Researcher: The target is bacterial holo-[acyl-carrier-protein] synthase: MIIAIGIDLIEISRIEEVFSRQGERFARRVFTDAEVEYCEARASRFASYAARFAAKEAAMKALGTGWADGIAWRDIEVVRDERGTPSLELRGRALARLAEVGASKAHLSLTHSNDLAMAQVILEA

The starting binder is a nanobody: DVQLVESGGGLVHPGGSLRLSCAASGRTSSIYAIGWFRQAPGKDREFVAAIDWSGTLIYYADSVQGRFTISRDNDKNSVYLQMNSLKPEDTAVYYCAARILRLSPEEPADYDYWGRGTQVTVSS

Predicted starting complex, target first:
Amino acid sequence: MIIAIGIDLIEISRIEEVFSRQGERFARRVFTDAEVEYCEARASRFASYAARFAAKEAAMKALGTGWADGIAWRDIEVVRDERGTPSLELRGRALARLAEVGASKAHLSLTHSNDLAMAQVILEA
Amino acid sequence: DVQLVESGGGLVHPGGSLRLSCAASGRTSSIYAIGWFRQAPGKDREFVAAIDWSGTLIYYADSVQGRFTISRDNDKNSVYLQMNSLKPEDTAVYYCAARILRLSPEEPADYDYWGRGTQVTVSS
């Protein structure tokens, strides 16, 4: 049963601008070490970062959280399965919130084109 | 680039009011949100209030809730902080800052552009 849906669209150039101004501090606050390692290995590194940021935003929207609700960005991690397919791993307060809304699974889809990255998250019971 | 200019600071007695203005110019289309921060001598910058660029999401620090009001004028690319019932503890340099992404409203390091600040002094 579908519990909730979240979607986010972000300009890749916004992510690039924040990196240029905040540098490593932005990366450490938003992305896990594994996410940074993966994104830095990509030719399109800012597109990969933007897609992951959009995934975290979409997850927060699906969980029904505000930006002051104390869910850490790093508690919502984009991981890859054995086939290389992106998926979400939730921890901490994000995982607790998943259970609170009555969901047991979070599904993820990512895409990017030109200067846009998009993510959709579906919460399922 | 985004430029931010604060105005409206000054000296007031306890219980008085001031209205701060933050005028944004440059690439204002990249702004996600504006926040107000303050810094007293010898202290870290602390969050006061934030408003997103649409004007619908508004947040206040507990210490100013009910006394301060943040608002936005879309026509002038300006954000205002109405400060009522001022206390000596409100004495600080007040800065406006702009965020490009929907990061934490309360964390100064998440803000990308900063004004030079305006002094607010509350004393008898």

How does it sit on the target?

Modeller: Every structure and outcome here is a computed prediction, not a measurement. Numbering is sequential along each chain, with no antibody scheme.

The binder's CDR3 loop makes most of the contacts. Its Ile100, Leu101 and Leu103 cover a largely hydrophobic patch that includes target Val18, Phe26, Phe53 and Trp73. Binder Arg102 forms a salt bridge with target Glu57, and binder Asp110 with target Arg25 and Arg29. CDR1 lies by the target helix carrying Arg14 and Glu17, while CDR2 meets Trp67 in a target loop.

Researcher: The first mutant combines Tyr59Trp, Pro105Ile and Asp110Val. Tyr59 in CDR2 and Pro105 in CDR3 rest on target Trp67, and Asp110 has its salt bridges plus a backbone hydrogen bond to target Gln22. For predicted binding, is this an upgrade or a downgrade?

Modeller: A large downgrade, with no reliable pose. Removing a negative charge beside two target arginines is a plausible cause, but any of the three substitutions could contribute.

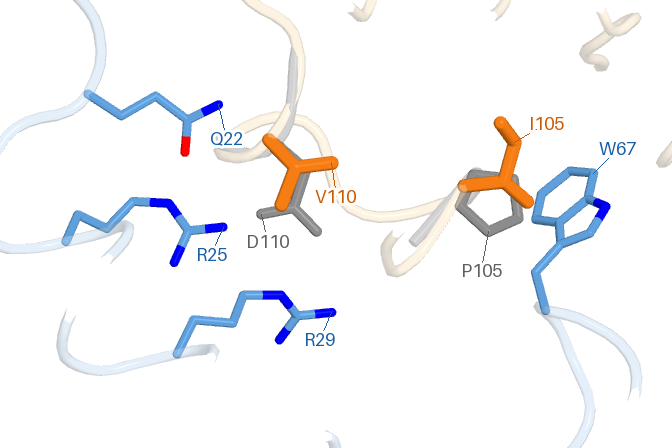
Asp110Val and Pro105Ile, laid onto the earlier pose near target Gln22, Arg25, Arg29 and Trp67, with old side chains gray, new ones orange and target residues blue. Throughout, dashed lines are the polar contacts of just the one model drawn; the description keeps to bonds found in a majority of the models.

Researcher: Binder Leu103 touches target Phe26, Phe53 and Trp73. Does predicted binding survive Leu103Val intact?

Modeller: No, it weakens, and the binder can't be placed confidently. Valine is shorter and branches closer to the backbone, so it probably falls short of those aromatic rings.

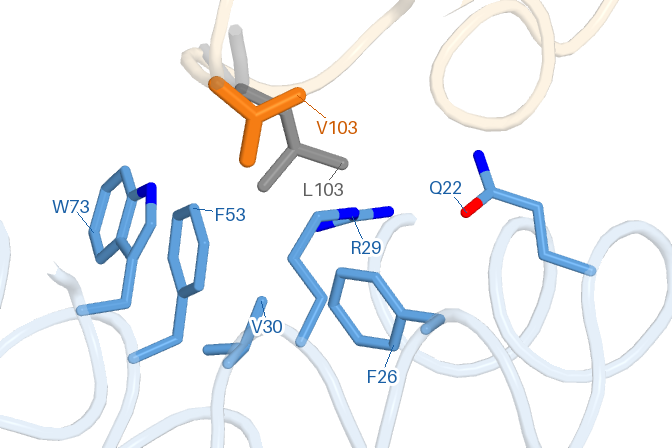
Leu103Val among target Phe26, Val30, Phe53 and Trp73.

Researcher: Leu103Pro changes that same leucine, alongside Asp112Thr in CDR3, where the aspartate hydrogen-bonds to target Arg21 and Gln22. Is the pair bad news for modelled binding?

Modeller: Yes, very bad news. No dependable pose emerges. Proline lacks leucine's reach and may distort the loop, though its effect can't be separated from the threonine's.

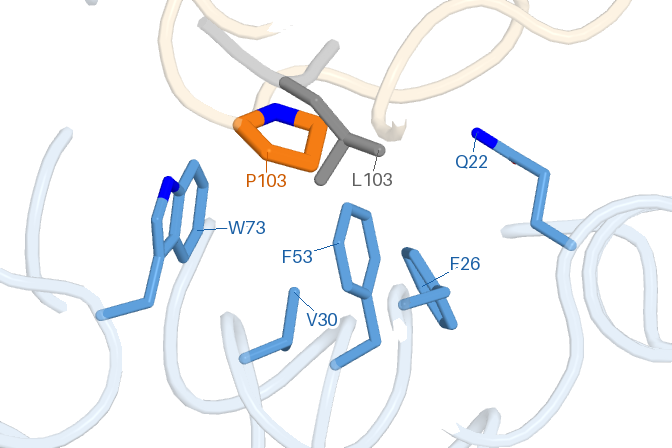
Leu103Pro with target Phe26, Val30, Phe53 and Trp73.

Researcher: Tyr32 in CDR1 has no consistent contact with the target. Is Tyr32Trp a predicted upgrade or downgrade?

Modeller: Neither; a sideways move. The tryptophan reaches target Trp67, as do binder Ala33, Ala50 and, through a backbone hydrogen bond, Leu103. These added contacts bring no clear benefit, so the substitution isn't kept.

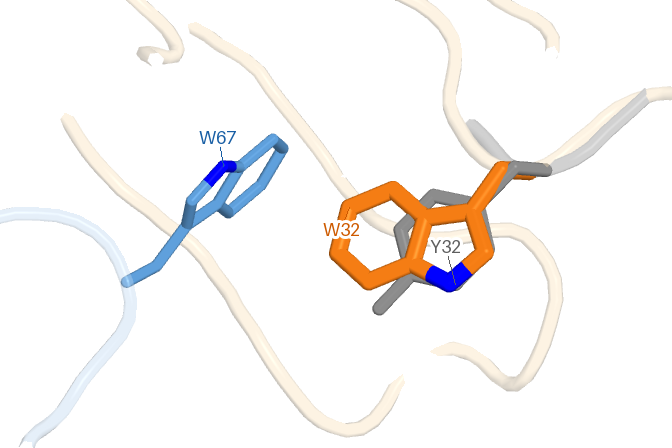
Tyr32Trp beside target Trp67.

Researcher: Tyr59Ser removes the CDR2 ring that lies against target Trp67. Is binding expected to survive intact?

Modeller: Yes, intact, and the starting design stays. Serine still touches target Trp67, joined by binder Tyr32, Ala33 and Ala50, while binder Leu103 loses target Phe53. The ring at 59 seems dispensable.

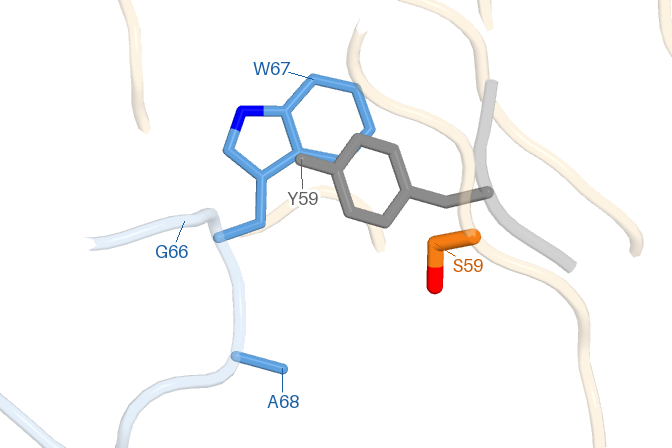
Tyr59Ser near target Gly66, Trp67 and Ala68.

Researcher: Take Arg99Gln, Ile100Leu and Ser104Tyr, all in CDR3. Arg99 grazes target Trp67, and Ser104 grazes target Arg29 and Trp67. Ile100 lies on target Arg14, Glu17 and Val18, with a backbone hydrogen bond to Arg14. Is this bad news for predicted binding?

Modeller: No, it's good news, and this becomes the best design so far. Tyr104 lies against target Arg29 and Trp73, Leu100 keeps the hydrogen bond but stops packing against target Arg14, and Gln99 remains marginal. Binder Ala33, Ala50 and Asp52 gain target Trp67, although binder Leu103 loses target Phe53 and binder Asp110 its bond to target Gln22. The tyrosine may cover surface that serine can't, but the credit belongs to the set.

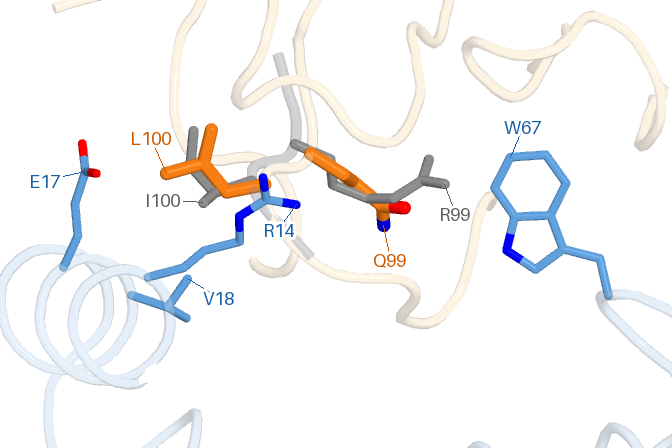
Ile100Leu and Arg99Gln with target Arg14, Glu17, Val18 and Trp67.

Researcher: In that design, Leu101 contacts target Ile10, Arg14, Ile15, Val18, Phe26 and Phe53, while Leu103 touches target Phe26 and has a backbone hydrogen bond to target Trp67. Is Leu101Ser with Leu103Val an upgrade or a downgrade?

Modeller: A steep predicted downgrade, without a trustworthy pose. Leu103Val alone already hurts the starting design, and a small, polar serine probably leaves more of the hydrophobic patch uncovered.

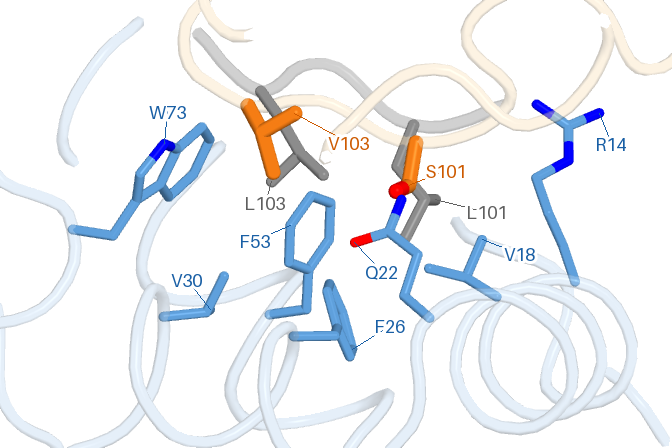
Leu101Ser and Leu103Val, laid onto the earlier pose near target Val18, Phe26, Phe53 and Trp73.

Researcher: Leu101Asp replaces the same Leu101, together with Tyr59Asn, where the tyrosine now touches target Ala68. Does modelled binding come through intact?

Modeller: No, it weakens sharply, and the pose is uncertain. Since position 59 tolerates serine, the likelier culprit is aspartate, whose charge would be costly to bury among hydrophobic side chains.

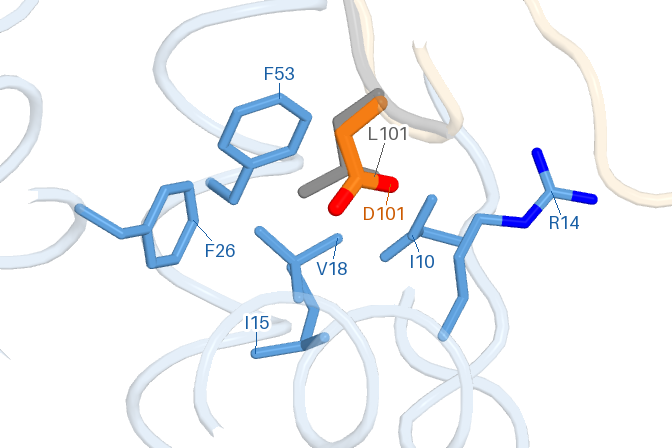
Leu101Asp, laid onto the earlier pose among target Ile10, Ile15, Val18, Phe26 and Phe53.

Researcher: Consider Asp52Leu, Arg102Lys and Asp110Val. Asp52 in CDR2 touches target Trp67. Arg102 pairs with target Glu57, rests on target Trp73 and hydrogen-bonds to the backbone of target Gly66. Asp110 pairs with target Arg25 and Arg29. Is this mutant bad news?

Modeller: Yes, predicted binding is worse. Leu52 still touches target Trp67. Lys102 reaches it too and keeps the salt bridge, but loses target Gly66 and Trp73. Val110 makes only a backbone hydrogen bond to target Gln22, while binder Glu107 pairs with target Arg29. Losing arginine's broad tip or aspartate's charge could each explain the decline.

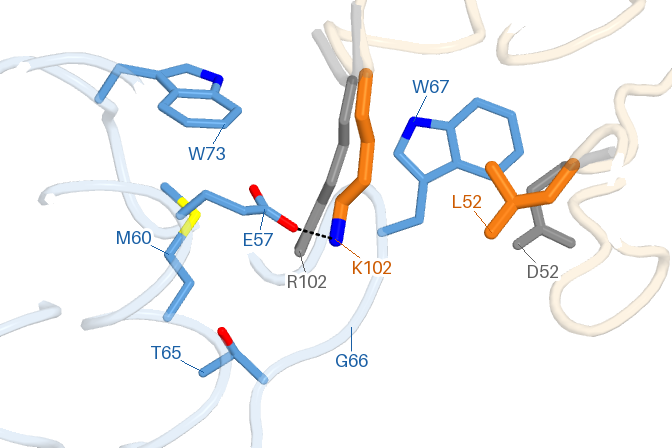
Arg102Lys and Asp52Leu with target Glu57, Gly66, Trp67 and Trp73.

Researcher: Ser30 in CDR1 now only brushes target Arg14. For computed binding, is Ser30Trp an upgrade or a downgrade?

Modeller: An upgrade, and it is carried forward. Tryptophan spreads over target Ser13, Arg14 and Glu17. Binder Leu100 gains packing against target Arg14, and binder Arg102 against target Met60 and Trp67. Covering the helix with a broad ring apparently outweighs two losses: binder Arg27's salt bridge to target Glu17 and binder Tyr59's contact with target Ala68.

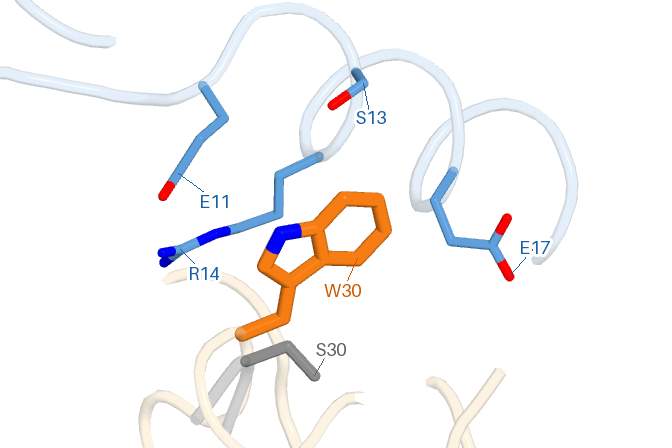
Ser30Trp beside target Ser13, Arg14 and Glu17.

Researcher: Binder Leu100 lies on target Arg14, Glu17 and Val18, with its backbone hydrogen bond to Arg14. Does predicted binding survive the reversal, Leu100Ile, intact?

Modeller: No, it weakens. Isoleucine touches the same residues but loses the hydrogen bond, although binder Ser29 gains one there. Binder Arg102 and Asp112 also lose packing against target Met60 and Arg21, respectively. Isoleucine makes that bond in the starting design, so its branching may be awkward specifically in these altered surroundings.

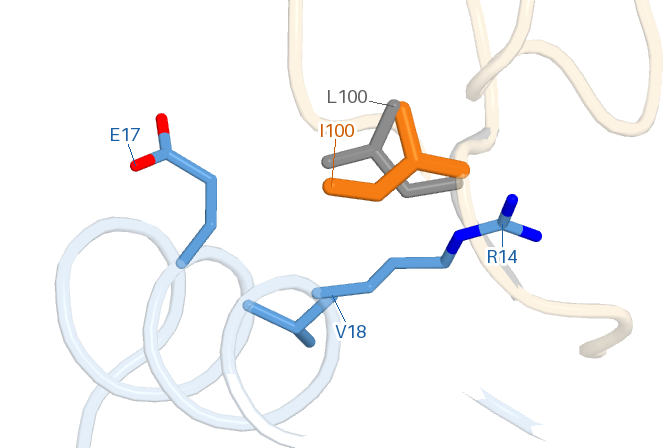
Leu100Ile with target Arg14, Glu17 and Val18.

Researcher: Binder Tyr32 now rests on target Trp67, and binder Leu101 still fills the hydrophobic patch. Is Tyr32Trp with Leu101Val bad news for expected binding?

Modeller: No, it's good news, and both join the best design so far. Trp32 stays on target Trp67, and binder Tyr59 regains target Ala68. Val101 keeps target Val18, Phe26 and Phe53 while giving up Ile10, Arg14 and Ile15, so a smaller hydrophobic residue seems sufficient. Tyr32Trp alone is neutral in the starting design, but its surroundings differ here, so either substitution or both could be responsible.

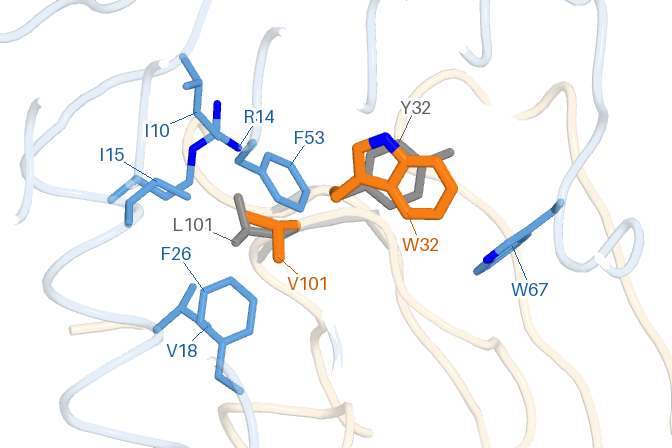
Leu101Val and Tyr32Trp with target Val18, Phe26, Phe53 and Trp67.

Researcher: What about Asp52Asn, Ile58Thr and Ala109Glu? In CDR2, Asp52 now skims target Trp67 and Ile58 makes no lasting contact. In CDR3, Ala109 touches target Arg25 and has a backbone hydrogen bond to it. Upgrade or downgrade?

Modeller: Neither; predicted binding is about level, so none is kept. Asn52 and Thr58 remain peripheral. Glu109 retains alanine's contacts and adds a salt bridge to target Arg25, perhaps worth little because binder Asp110 already pairs with that arginine.

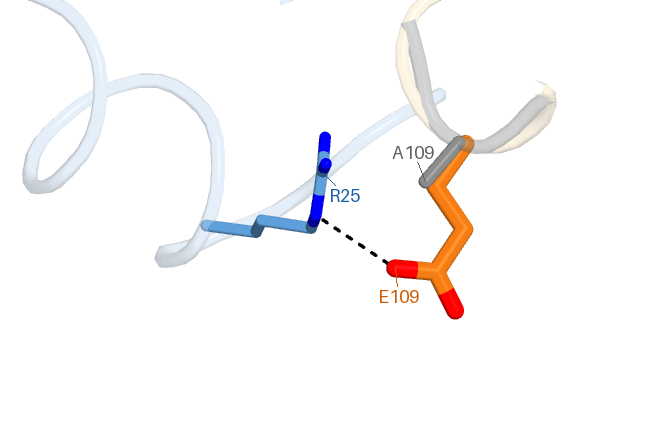
Ala109Glu beside target Arg25.

Researcher: Asp52Asn and Ala109Glu now come with Ser54Arg, at a CDR2 serine with no stable target contact. Does computed binding survive intact?

Modeller: Yes, intact but unimproved. Glu109 forms the same salt bridge, Asn52 hardly meets target Trp67, and Arg54 finds no steady partner. Its charge probably stays in solvent.

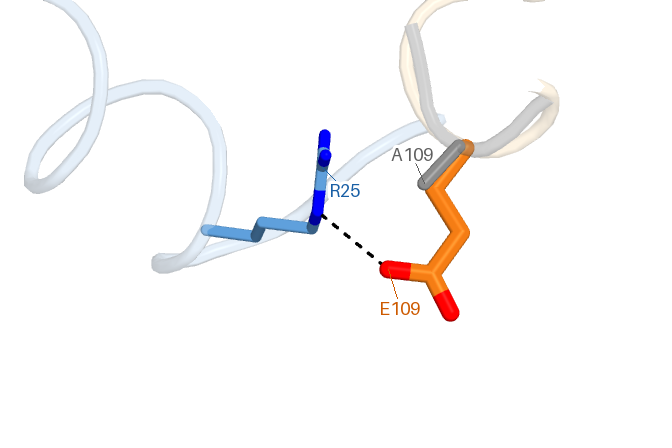
Ala109Glu in this mutant, with target Arg25.

Researcher: Binder Trp30 covers target Ser13, Arg14 and Glu17 and has a backbone hydrogen bond to Arg14. Is Trp30Lys bad news?

Modeller: Yes, binding is predicted to weaken. Lysine trades those contacts for a salt bridge with target Glu17, and packing against target Arg14 passes from binder Leu100 to Val101. A surface charge pair seems a poor replacement for the ring's coverage.

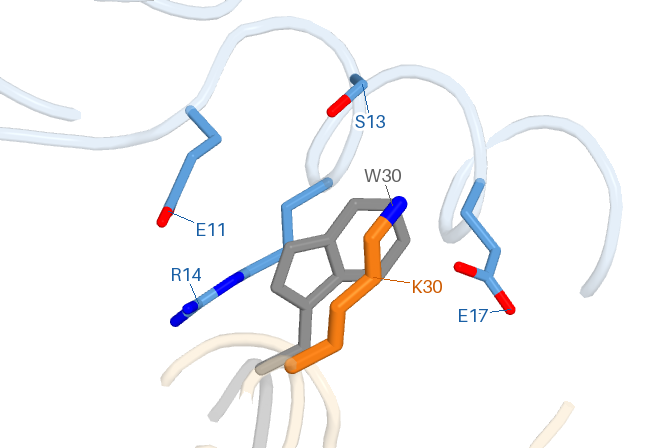
Trp30Lys near target Ser13, Arg14 and Glu17.

Researcher: Take Ser29Arg, Leu57Ala and Leu100Tyr. Ser29 in CDR1 grazes target Arg14, Leu57 in CDR2 touches target Trp67, and Leu100 sits on target Arg14, Glu17 and Val18. Is that a modelled upgrade or downgrade?

Modeller: A large downgrade. Arg29 has no steady contact, while Ala57 still touches target Trp67. Tyr100 keeps the backbone hydrogen bond to target Arg14 but no longer packs against it. Tyrosine may be too bulky there, though these modest contact changes don't explain so large a drop.

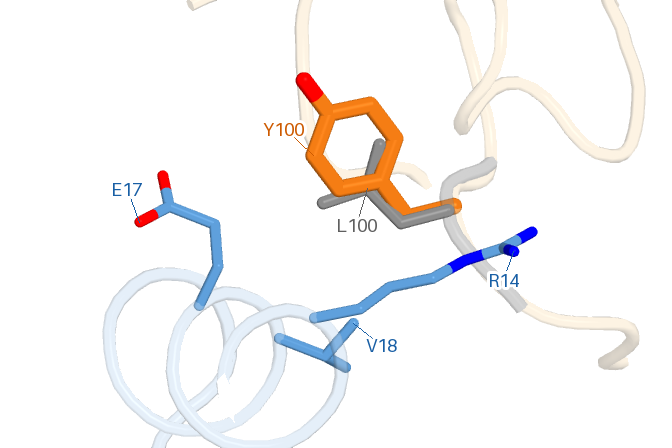
Leu100Tyr with target Arg14, Glu17 and Val18.

Researcher: Trp30Leu swaps the ring over target Ser13, Arg14 and Glu17 for an aliphatic side chain. Does predicted binding survive intact?

Modeller: No, it weakens. Leucine retains only the backbone hydrogen bond to target Arg14. Binder Ser29 and Val101 gain contacts with that arginine as binder Leu100 loses its packing there. With serine, lysine and leucine all behind tryptophan, a wide, flat surface seems to matter more than hydrophobicity alone.

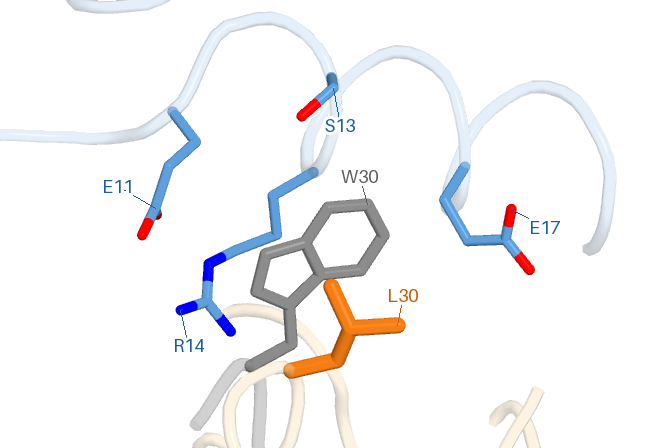
Trp30Leu near target Ser13, Arg14 and Glu17.

Researcher: Binder Asp52 makes only glancing contact with target Trp67. Is Asp52Asn alone bad news for predicted binding?

Modeller: No, neither good nor bad, and it isn't kept. Asparagine is just as marginal, and binder Tyr59 loses target Ala68. The charge at 52 appears unimportant.

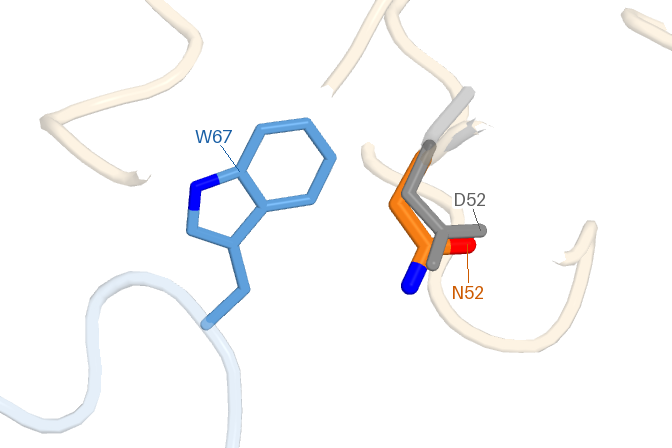
Asp52Asn beside target Trp67.

Researcher: Which design is best overall?

Modeller: The one carrying Ser30Trp, Tyr32Trp, Arg99Gln, Ile100Leu, Leu101Val and Ser104Tyr: DVQLVESGGGLVHPGGSLRLSCAASGRTSWIWAIGWFRQAPGKDREFVAAIDWSGTLIYYADSVQGRFTISRDNDKNSVYLQMNSLKPEDTAVYYCAAQLVRLYPEEPADYDYWGRGTQVTVSS

Its predicted binding is far better than the starting design's, and its interface is modelled with confidence.

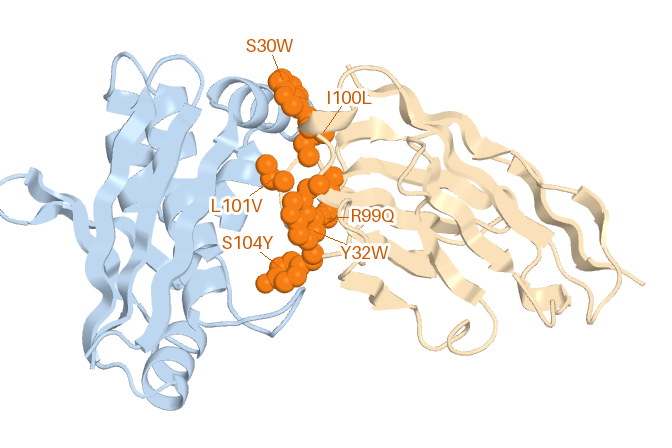
The whole final complex, with the target pale blue, the binder pale orange and side chains that differ from the start as orange spheres.

Researcher: What does this target want from a binder?

Modeller: The predictions favor a hydrophobic CDR3 core over target Val18, Phe26, Phe53 and Trp73, with valine or leucine at binder position 101 and leucine's reach at 103. Along the target helix bearing Arg14 and Glu17, they favor tryptophan at binder position 30 and leucine at 100, both supported by single substitutions.

Around that core, the best design pairs binder Arg102 with target Glu57 and binder Asp110 with target Arg25 and Arg29. It also sets aromatic rings at binder positions 32 and 104 against target Trp67 and Arg29, respectively. Support for these four comes from combined substitutions, so it is less certain.

The predictions argue against shortening binder Leu103 or giving up the ring at 30. More tentatively, they disfavor a polar or charged residue at 101, proline at 103, tyrosine at 100 and losing the negative charge at 110. Changes at peripheral binder positions 52, 54 and 58, or an extra salt bridge from 109, bring no evident gain.